The starting design is a 117-residue nanobody with no settled way of sitting on its target, a ubiquitin-like domain-containing protein (the sequence here may be just one domain of it). Every verdict on binding comes from assessing a modelled interface, so structures and outcomes alike are computed, not measured.

The target: MTQYRFRLTGVPPDQAIKQIEVDPSQTIAEIKKNVQQEYKLNPVLAIQFIFKGKVLPDDLKFQKVGIHPKKDVITVMATQAGGK

The starting nanobody: QLQLVESGGGLVQAGGSLRLSCTASGSAPAMGWFRQGPGKEREFVAVIDFYYGDTYYVDSVKGRFTISRDNAKNTLYLQMNSLKSEDTAVYYCAAIGRERGDAPFYWGKGTRVTVSS

Folding the sequences together gives this model.
């Protein structure tokens, strides 16, 4: 497991960047659950991970994304489901 | 509930420019633009985070599109230069985030951009 940097959009600076332990064999969907808890996000919100301008699909394994733990940051957006 | 109204879409020739506007009924700590091309999923275009003043862009628009805000008018802009046919899409304004960790996400109705070759 390796710590990766995440940045939550739309929160004060002292809450935005977190280093979170990730098992790279897990899917994006599995990692979102841990990230939700780390940021104390309401569980009804949909979480999107954005990397290099792409929304990462839930079923993608993290190790296939190509993120460098020391160079890269994953953008986290938490949204109302369905965009309504 | 936050209301978002986009405008400025239209038909433009490739190589041309358009400026999209989004007027919000209130403030959000971040705002952005997404787009949906014909037969495609909605994709991220640009976001501005007002806490840091940071901007992020999808690689395909870097150097061509600029996101900005007029705080006095509570209006978000997307300046789109050097437009390509690939930029044809419905463009949606989005409001993102809260000060307390709940991060509501609101969409506008969208404004259509068609880039003719």
């Amino acid at each position: 497991m390796t710590q990766y940097r995440f940045r939550l959009t739309g929160v004060p600076p002292d809450q935005a960047i977190k280093q979170i332990e990730v098992d790279p064999s897990q899917t994006i969907a599995e990692i979102k659950k841990n990230v939700q808890q780390e940021y104390k996000l309401n569980p009804v919100l949909a979480i999107q991970f954005i990397f290099k301008g792409k929304v990462l699909p839930d079923d993608l394994k993290f190790q296939k994304v190509g993120i460098h733990p020391k160079k890269d940051v994953i953008t986290v957006m938490a949204t109302q489901a369905g965009g309504k | 509930q936050l209301q978002l109204v986009e405008s400025g879409g239209g038909l433009v020739q490739a190589g041309g420019s358009l400026r999209l506007s989004c007027t919000a009924s209130g403030s959000a700590p971040a705002m952005g633009w997404f787009r949906q091309g014909p037969g495609k999923e909605r994709e991220f275009v640009a976001v501005i985070d007002f806490y840091y003043g940071d901007t992020y862009y999808v690689d395909s628009v870097k150097g061509r599109f600029t996101i900005s805000r007029d705080n006095a008018k509570n209006t978000l802009y997307l300046q789109m230069n050097s437009l390509k046919s690939e930029d044809t899409a419905v463009y949606y304004c989005a409001a993102i985030g809260r000060e307390r960790g709940d991060a509501p996400f609101y969409w506008g109705k969208g404004t259509r951009v068609t880039v003719s070759s």

Residues are numbered sequentially along each chain, not by an antibody scheme. Each variant edits the running best, initially this nanobody, and is compared with it.

What happens when Val47Asn and Tyr52Phe are made together? Predicted affinity decreases. One edit makes a hydrophobic side chain polar, and the other removes a hydroxyl from an aromatic ring. Neither design can be placed reliably on the target, so contacts cannot explain the difference. The starting design stays.

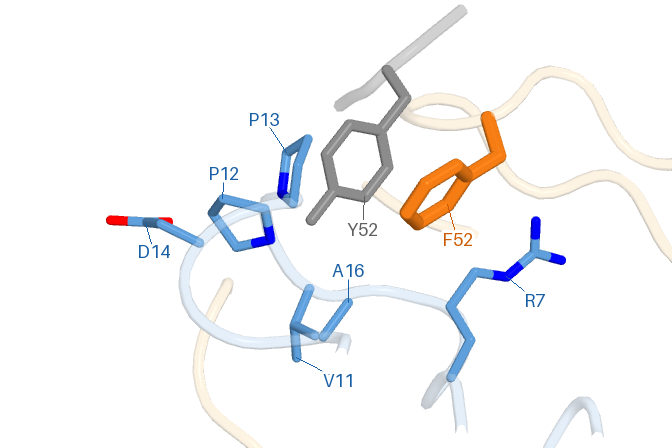
Tyr52Phe near target Arg7, Pro13 and Ala16, with the old side chain in gray, the new one in orange and the target's residues in blue. Throughout, dashed lines are the polar contacts of just the one model drawn; the text goes by what most predictions agree on, which may be fewer bonds.

What if Tyr52Phe is paired with Pro29Gly? This pair is predicted to be helpful, and it becomes the running best. The nanobody now takes a definite position, with Phe52 lying against target Arg7, Pro13, Ala16 and Ile17, and Gly29 grazing target Gly10. Removing a rigid proline may let the binder's loop settle while the ring finds a largely nonpolar patch, but neither edit can take the credit alone.

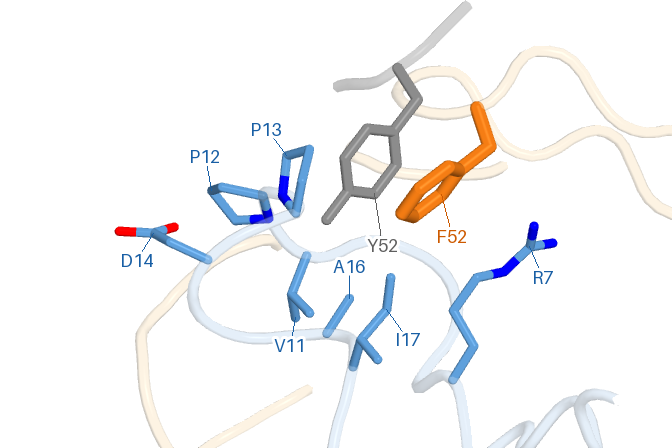
Tyr52Phe beside target Arg7, Pro13, Ala16 and Ile17.

How does Phe52Val fare? It is predicted to be harmful. The ring had reached from target Arg7 to Pro13, Ala16 and Ile17, and with valine the placement becomes uncertain again. Valine is hydrophobic too, but probably too short to cover that patch.

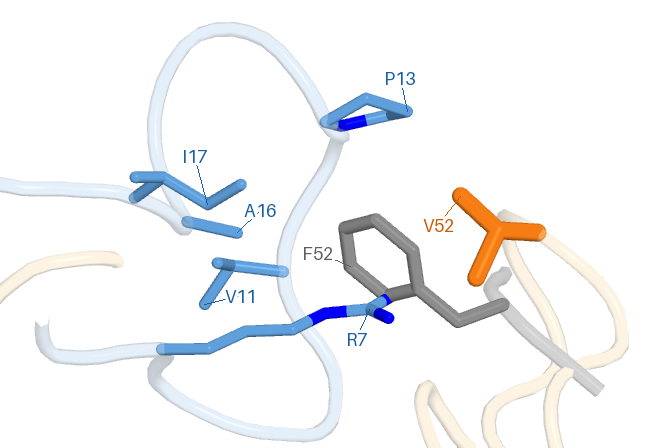
Phe52Val with target Arg7, Pro13, Ala16 and Ile17.

What comes of combining Asp49Ser and Gly101Trp? Predicted affinity decreases sharply. Binder Asp49 had hydrogen-bonded to the backbone of target Gly10, while binder Gly101 brushed target Tyr39, Lys40 and Leu41. The variant has no dependable fit. Serine may fall short of the bond, tryptophan may crowd its surroundings, or both.

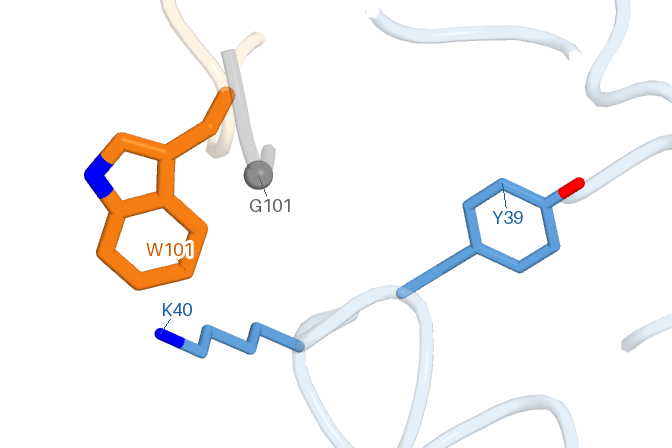
Gly101Trp near target Tyr39 and Lys40, with the variant laid onto the earlier design's pose.

Does Arg98Gln make a difference? It is predicted to be harmless, with no gain either, and is not kept. The arginine only skimmed target Gly10 and Pro12, and the glutamine makes no lasting contact, though binder Phe34 picks up target Thr79. The positive charge seems to contribute little.

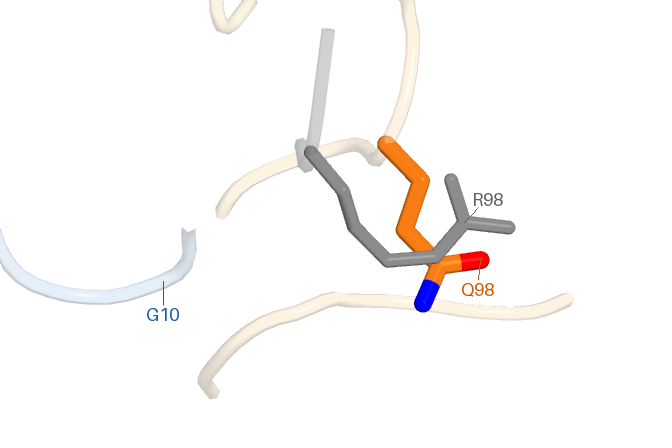
Arg98Gln near target Gly10.

What does Tyr51Arg do? The edit is predicted to be very harmful. The tyrosine lay along the target loop from Gly10 to Pro13, and with arginine the nanobody has no clear position. A stretch of glycine, valine and proline offers no side chain to pair with a charge, which may explain the loss.

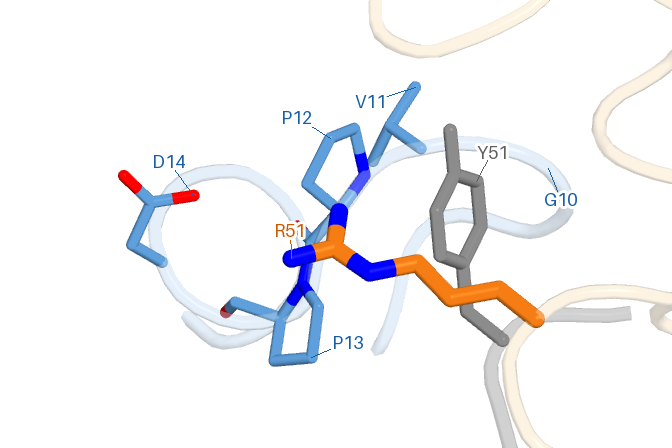
Tyr51Arg along target Gly10 to Asp14, with the variant laid onto the earlier design's pose.

And Ala30Tyr? Predicted affinity decreases steeply. Alanine's methyl group sat just within reach of target Thr9 and Gly10, whereas the tyrosine variant cannot be placed with confidence. A light contact need not mean spare room, and the ring is probably too large here.

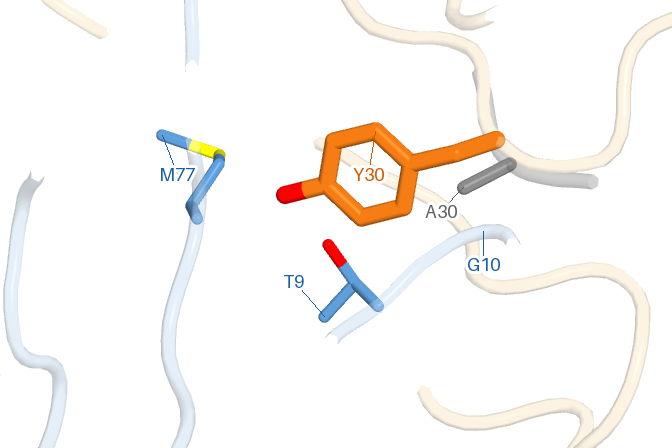
Ala30Tyr beside target Thr9, Gly10 and Met77.

How do Tyr51Ile and Phe105Trp work together? Predicted affinity is about unchanged, so the running best stands. Ile51 keeps target Gly10 and Val11 but gives up Pro12 and Pro13. Where Phe105 rested on target Thr79 and Gln80, Trp105 holds Thr79 and hydrogen-bonds to the backbone of target Ala78.

Elsewhere, binder Phe34 shifts from target Met77 to Thr79, binder Asp59 loses its salt bridge to target Lys54, and binder Ile96 leaves target Thr9. Gains and losses may simply cancel.

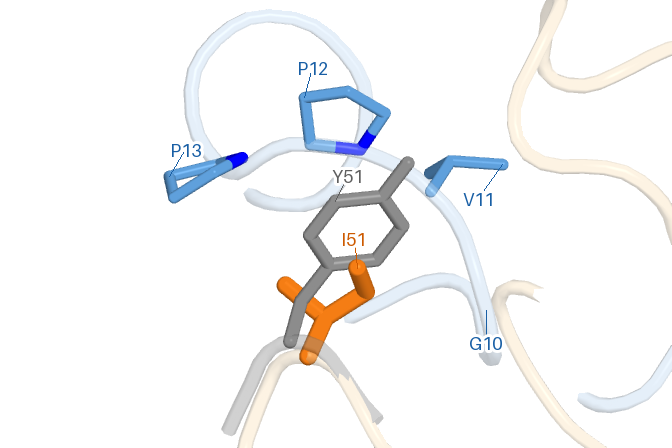
Tyr51Ile against target Gly10, Val11, Pro12 and Pro13.

What is the effect of Gly29Gln? There is a large decrease in predicted affinity. Glycine made slight contact with target Gly10, and glutamine leaves the complex without a convincing arrangement. A long polar side chain may not fit so near the target's backbone.

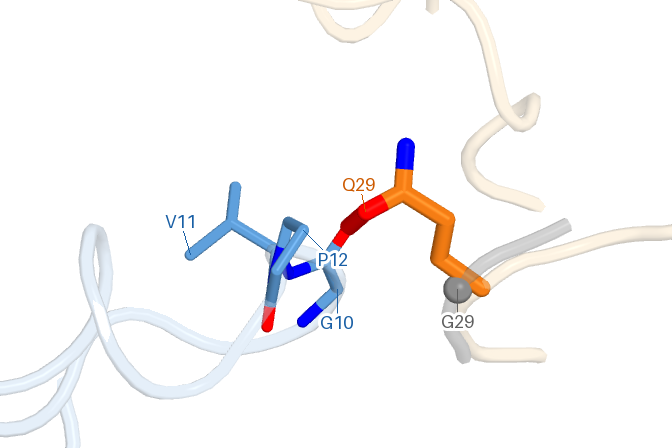
Gly29Gln near target Gly10, Val11 and Pro12.

Where does Pro104Leu lead? Predicted affinity increases, and the edit is carried forward. Proline grazed target Gln80, yet leucine has no consistent partner in this model, so direct contact does not explain the gain. Binder Arg98 now meets target Val11, while binder Phe34 and Arg100 lose target Met77 and Gln15, respectively. Releasing proline's hold on the backbone may let the loop rearrange.

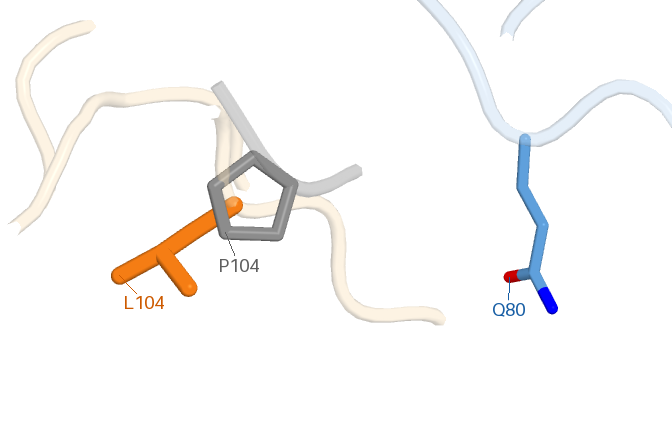
Pro104Leu near target Gln80.

What about Ala103Leu, next door? It is predicted to be harmless but no better, and alanine stays. Alanine lightly touched target Leu41 and Leu45, while leucine presses against target Val11 and Leu41. Binder Phe105 also gains target Ala78, but binder Ile96 loses target Met77 and binder Arg98 loses Val11. New hydrophobic contact appears to come at the expense of old.

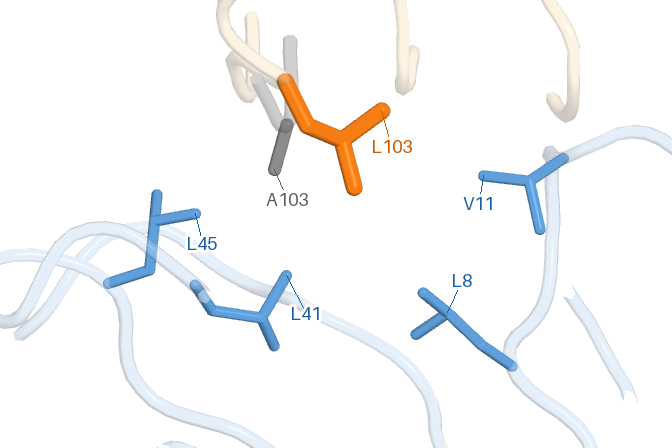
Ala103Leu among target Leu8, Val11, Leu41 and Leu45.

How does the same loop respond to Gly101Pro? The edit is predicted to be harmful. Glycine had no regular contact in the running best, and proline just reaches target Val11, while binder Ile96 and Arg98 come away from target Met77 and Val11. Glycine may permit a backbone shape that proline cannot adopt.

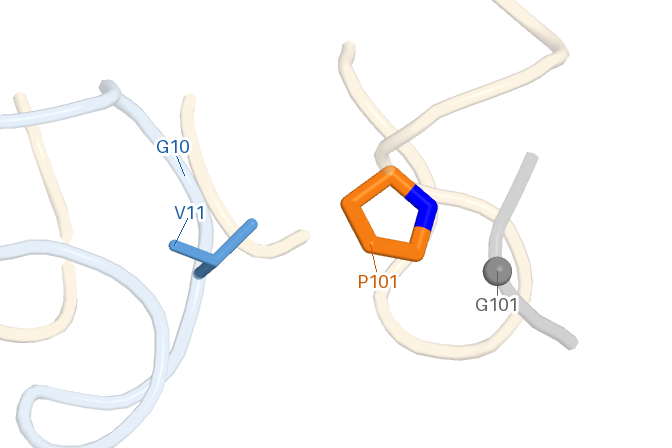
Gly101Pro near target Gly10 and Val11, with the old binder laid onto the new pose.

What follows from Asp49Gln? Predicted affinity decreases. Both side chains rest on target Thr9 and hydrogen-bond to the backbone of target Gly10, so the local contacts offer no explanation. Farther off, binder Phe34 replaces binder Val47 against target Met77, and binder Tyr56 loses target Ile50. Keeping the bond with a longer, neutral side chain might shift the neighbouring packing.

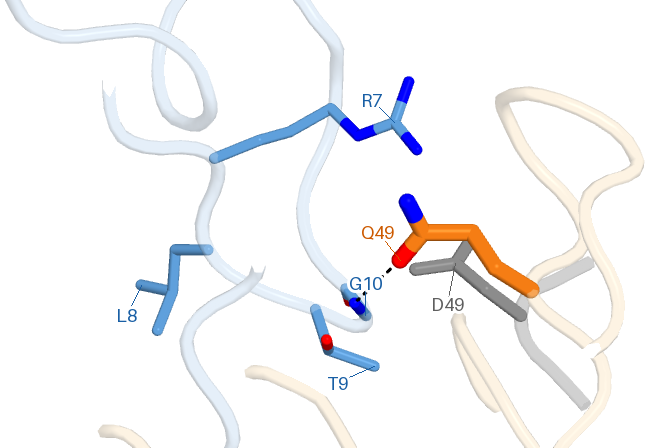
Asp49Gln beside target Arg7, Leu8, Thr9 and Gly10.

What do Gly29Arg and Tyr51Phe do as a pair? Together they are predicted to be very harmful. Gly29 had skimmed target Gly10 and Tyr51 had covered target Gly10 to Pro13, but the variant finds no reliable position. A long side chain at 29 is a likely culprit, given the glutamine result, though the missing hydroxyl at 51 cannot be ruled out.

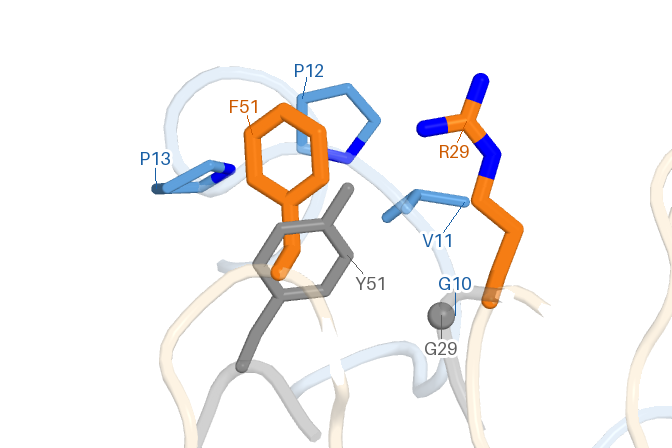
Tyr51Phe and Gly29Arg near target Gly10, Val11, Pro12 and Pro13.

How does Ala30Leu compare with the running best? It is predicted to be harmful. Leucine keeps alanine's faint contact with target Thr9 and Gly10 and brushes target Met77. However, binder Phe52 loses target Ile17, binder Tyr56 loses its hydrogen bond to target Thr75, and binder Ile96 leaves Met77. The extra bulk plausibly nudges the surfaces apart.

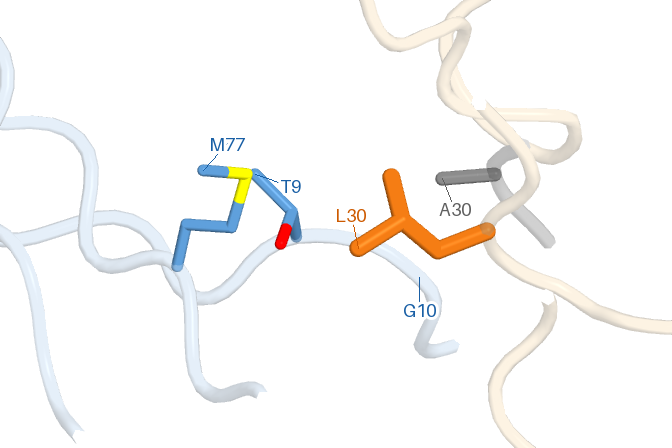
Ala30Leu beside target Thr9, Gly10 and Met77.

What changes with Asp54Pro? Predicted affinity decreases. The aspartate formed a salt bridge with target Arg7, whereas proline holds no lasting contact, and nearby binder Phe52 slips off target Ile17. Losing the charge pair is the simplest explanation, although proline may also reshape the loop.

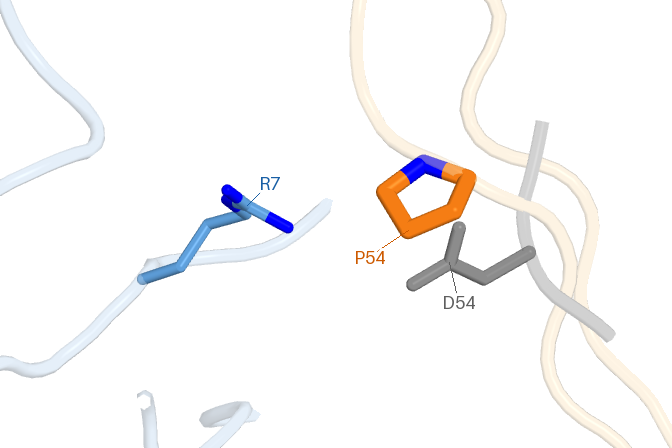
Asp54Pro near target Arg7.

How does Gly29Ala turn out? Predicted affinity increases greatly, and this variant becomes the running best. Where glycine only grazed target Gly10, alanine sits snugly against it. Binder Phe44 gains target Ile50, binder Ala103 gains target Leu8, and binder Asp59 forms a backbone-to-backbone hydrogen bond with target Gly53. In exchange, binder Tyr56 loses target Ile50 and its hydrogen bond to target Thr75, and binder Ile96 leaves target Met77. A single methyl group seems to fill a space too tight for glutamine or arginine, and it may also steady the loop.

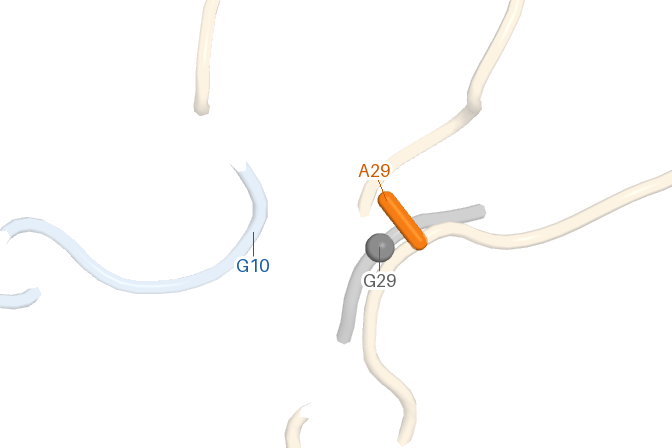
Gly29Ala beside target Gly10.

What results from Ala30Gln with Tyr51His? The pair brings a steep decrease in predicted affinity. Ala30 lightly touched target Thr9 and Gly10, and Tyr51 lay across target Gly10 to Pro13, but the variant has no trustworthy placement. Glutamine may crowd position 30, and the smaller, more polar histidine may suit the nonpolar loop less well. Their effects cannot be separated here.

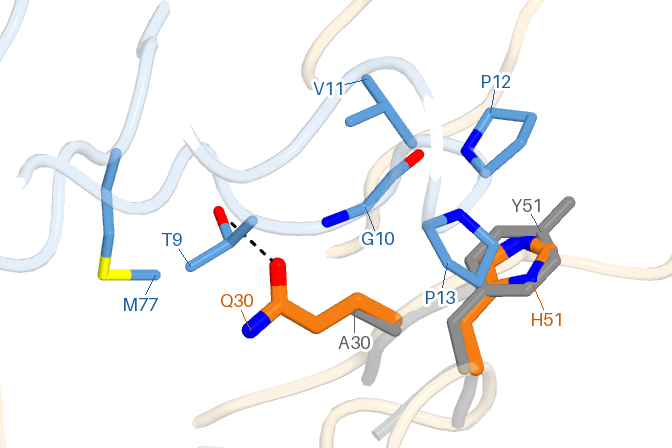
Tyr51His and Ala30Gln near target Thr9 to Pro13 and Met77.

What does Phe52Glu bring? It is predicted to be very harmful. The ring rested on target Arg7, Pro13, Ala16 and Ile17, and with glutamate the nanobody loses its defined position. Glutamate could in principle pair with Arg7, but alongside the valine result, this suggests that the patch needs a broad hydrophobic surface.

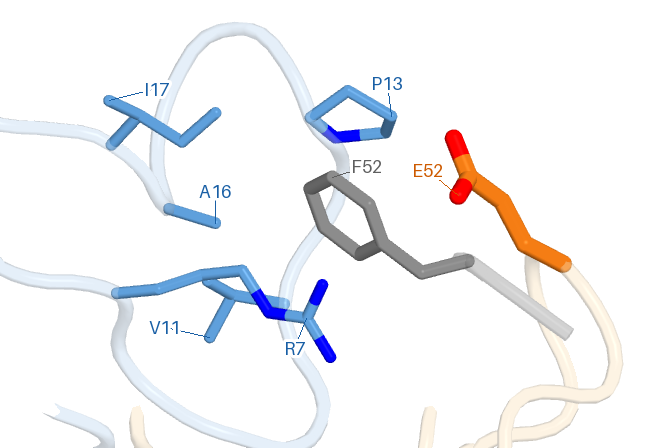
Phe52Glu with target Arg7, Pro13, Ala16 and Ile17, with the variant laid onto the earlier design's pose.

The best design overall is the Gly29Ala variant, which differs from the start by Pro29Ala, Tyr52Phe and Pro104Leu. Its predicted affinity is far higher than that of the starting nanobody, though the modelled interface is only moderately confident.

The final nanobody: QLQLVESGGGLVQAGGSLRLSCTASGSAAAMGWFRQGPGKEREFVAVIDFYFGDTYYVDSVKGRFTISRDNAKNTLYLQMNSLKSEDTAVYYCAAIGRERGDALFYWGKGTRVTVSS

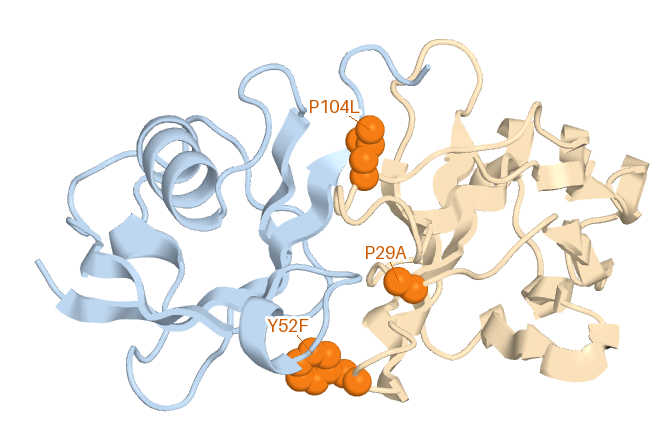
The whole final complex, with the target in pale blue, the binder in pale orange and the side chains that differ from the start as orange spheres.

The predictions favor a binder that fits closely around the target's Thr9 to Pro13 loop. That means a small residue at binder positions 29 and 30, with alanine the best of those tried, and a large hydrophobic ring at 52. Position 51 suits a side chain with plenty of nonpolar surface: tyrosine is retained, and isoleucine is tolerated in the company of Phe105Trp. Aspartate is favored at 49, bonding to the backbone of target Gly10, and at 54, pairing with target Arg7.

The rest of the modelled interface spreads over the target's strands and neighbouring loops. Leucine is favored over proline at binder position 104, and in the final model it meets target Leu45, Thr79 and Gln80. Binder Phe34, Phe44, Val47, Phe105 and Trp107 lay hydrophobic side chains along the target stretch from Met77 to Gly83, while binder Tyr56 hydrogen-bonds to target Arg7 and binder Asp59 pairs with target Lys54, though none of these is tested by a single edit. The predictions argue against long or bulky side chains at binder positions 29 and 30, a charge at 51 or 52, a short side chain at 52, and proline at 54 or 101.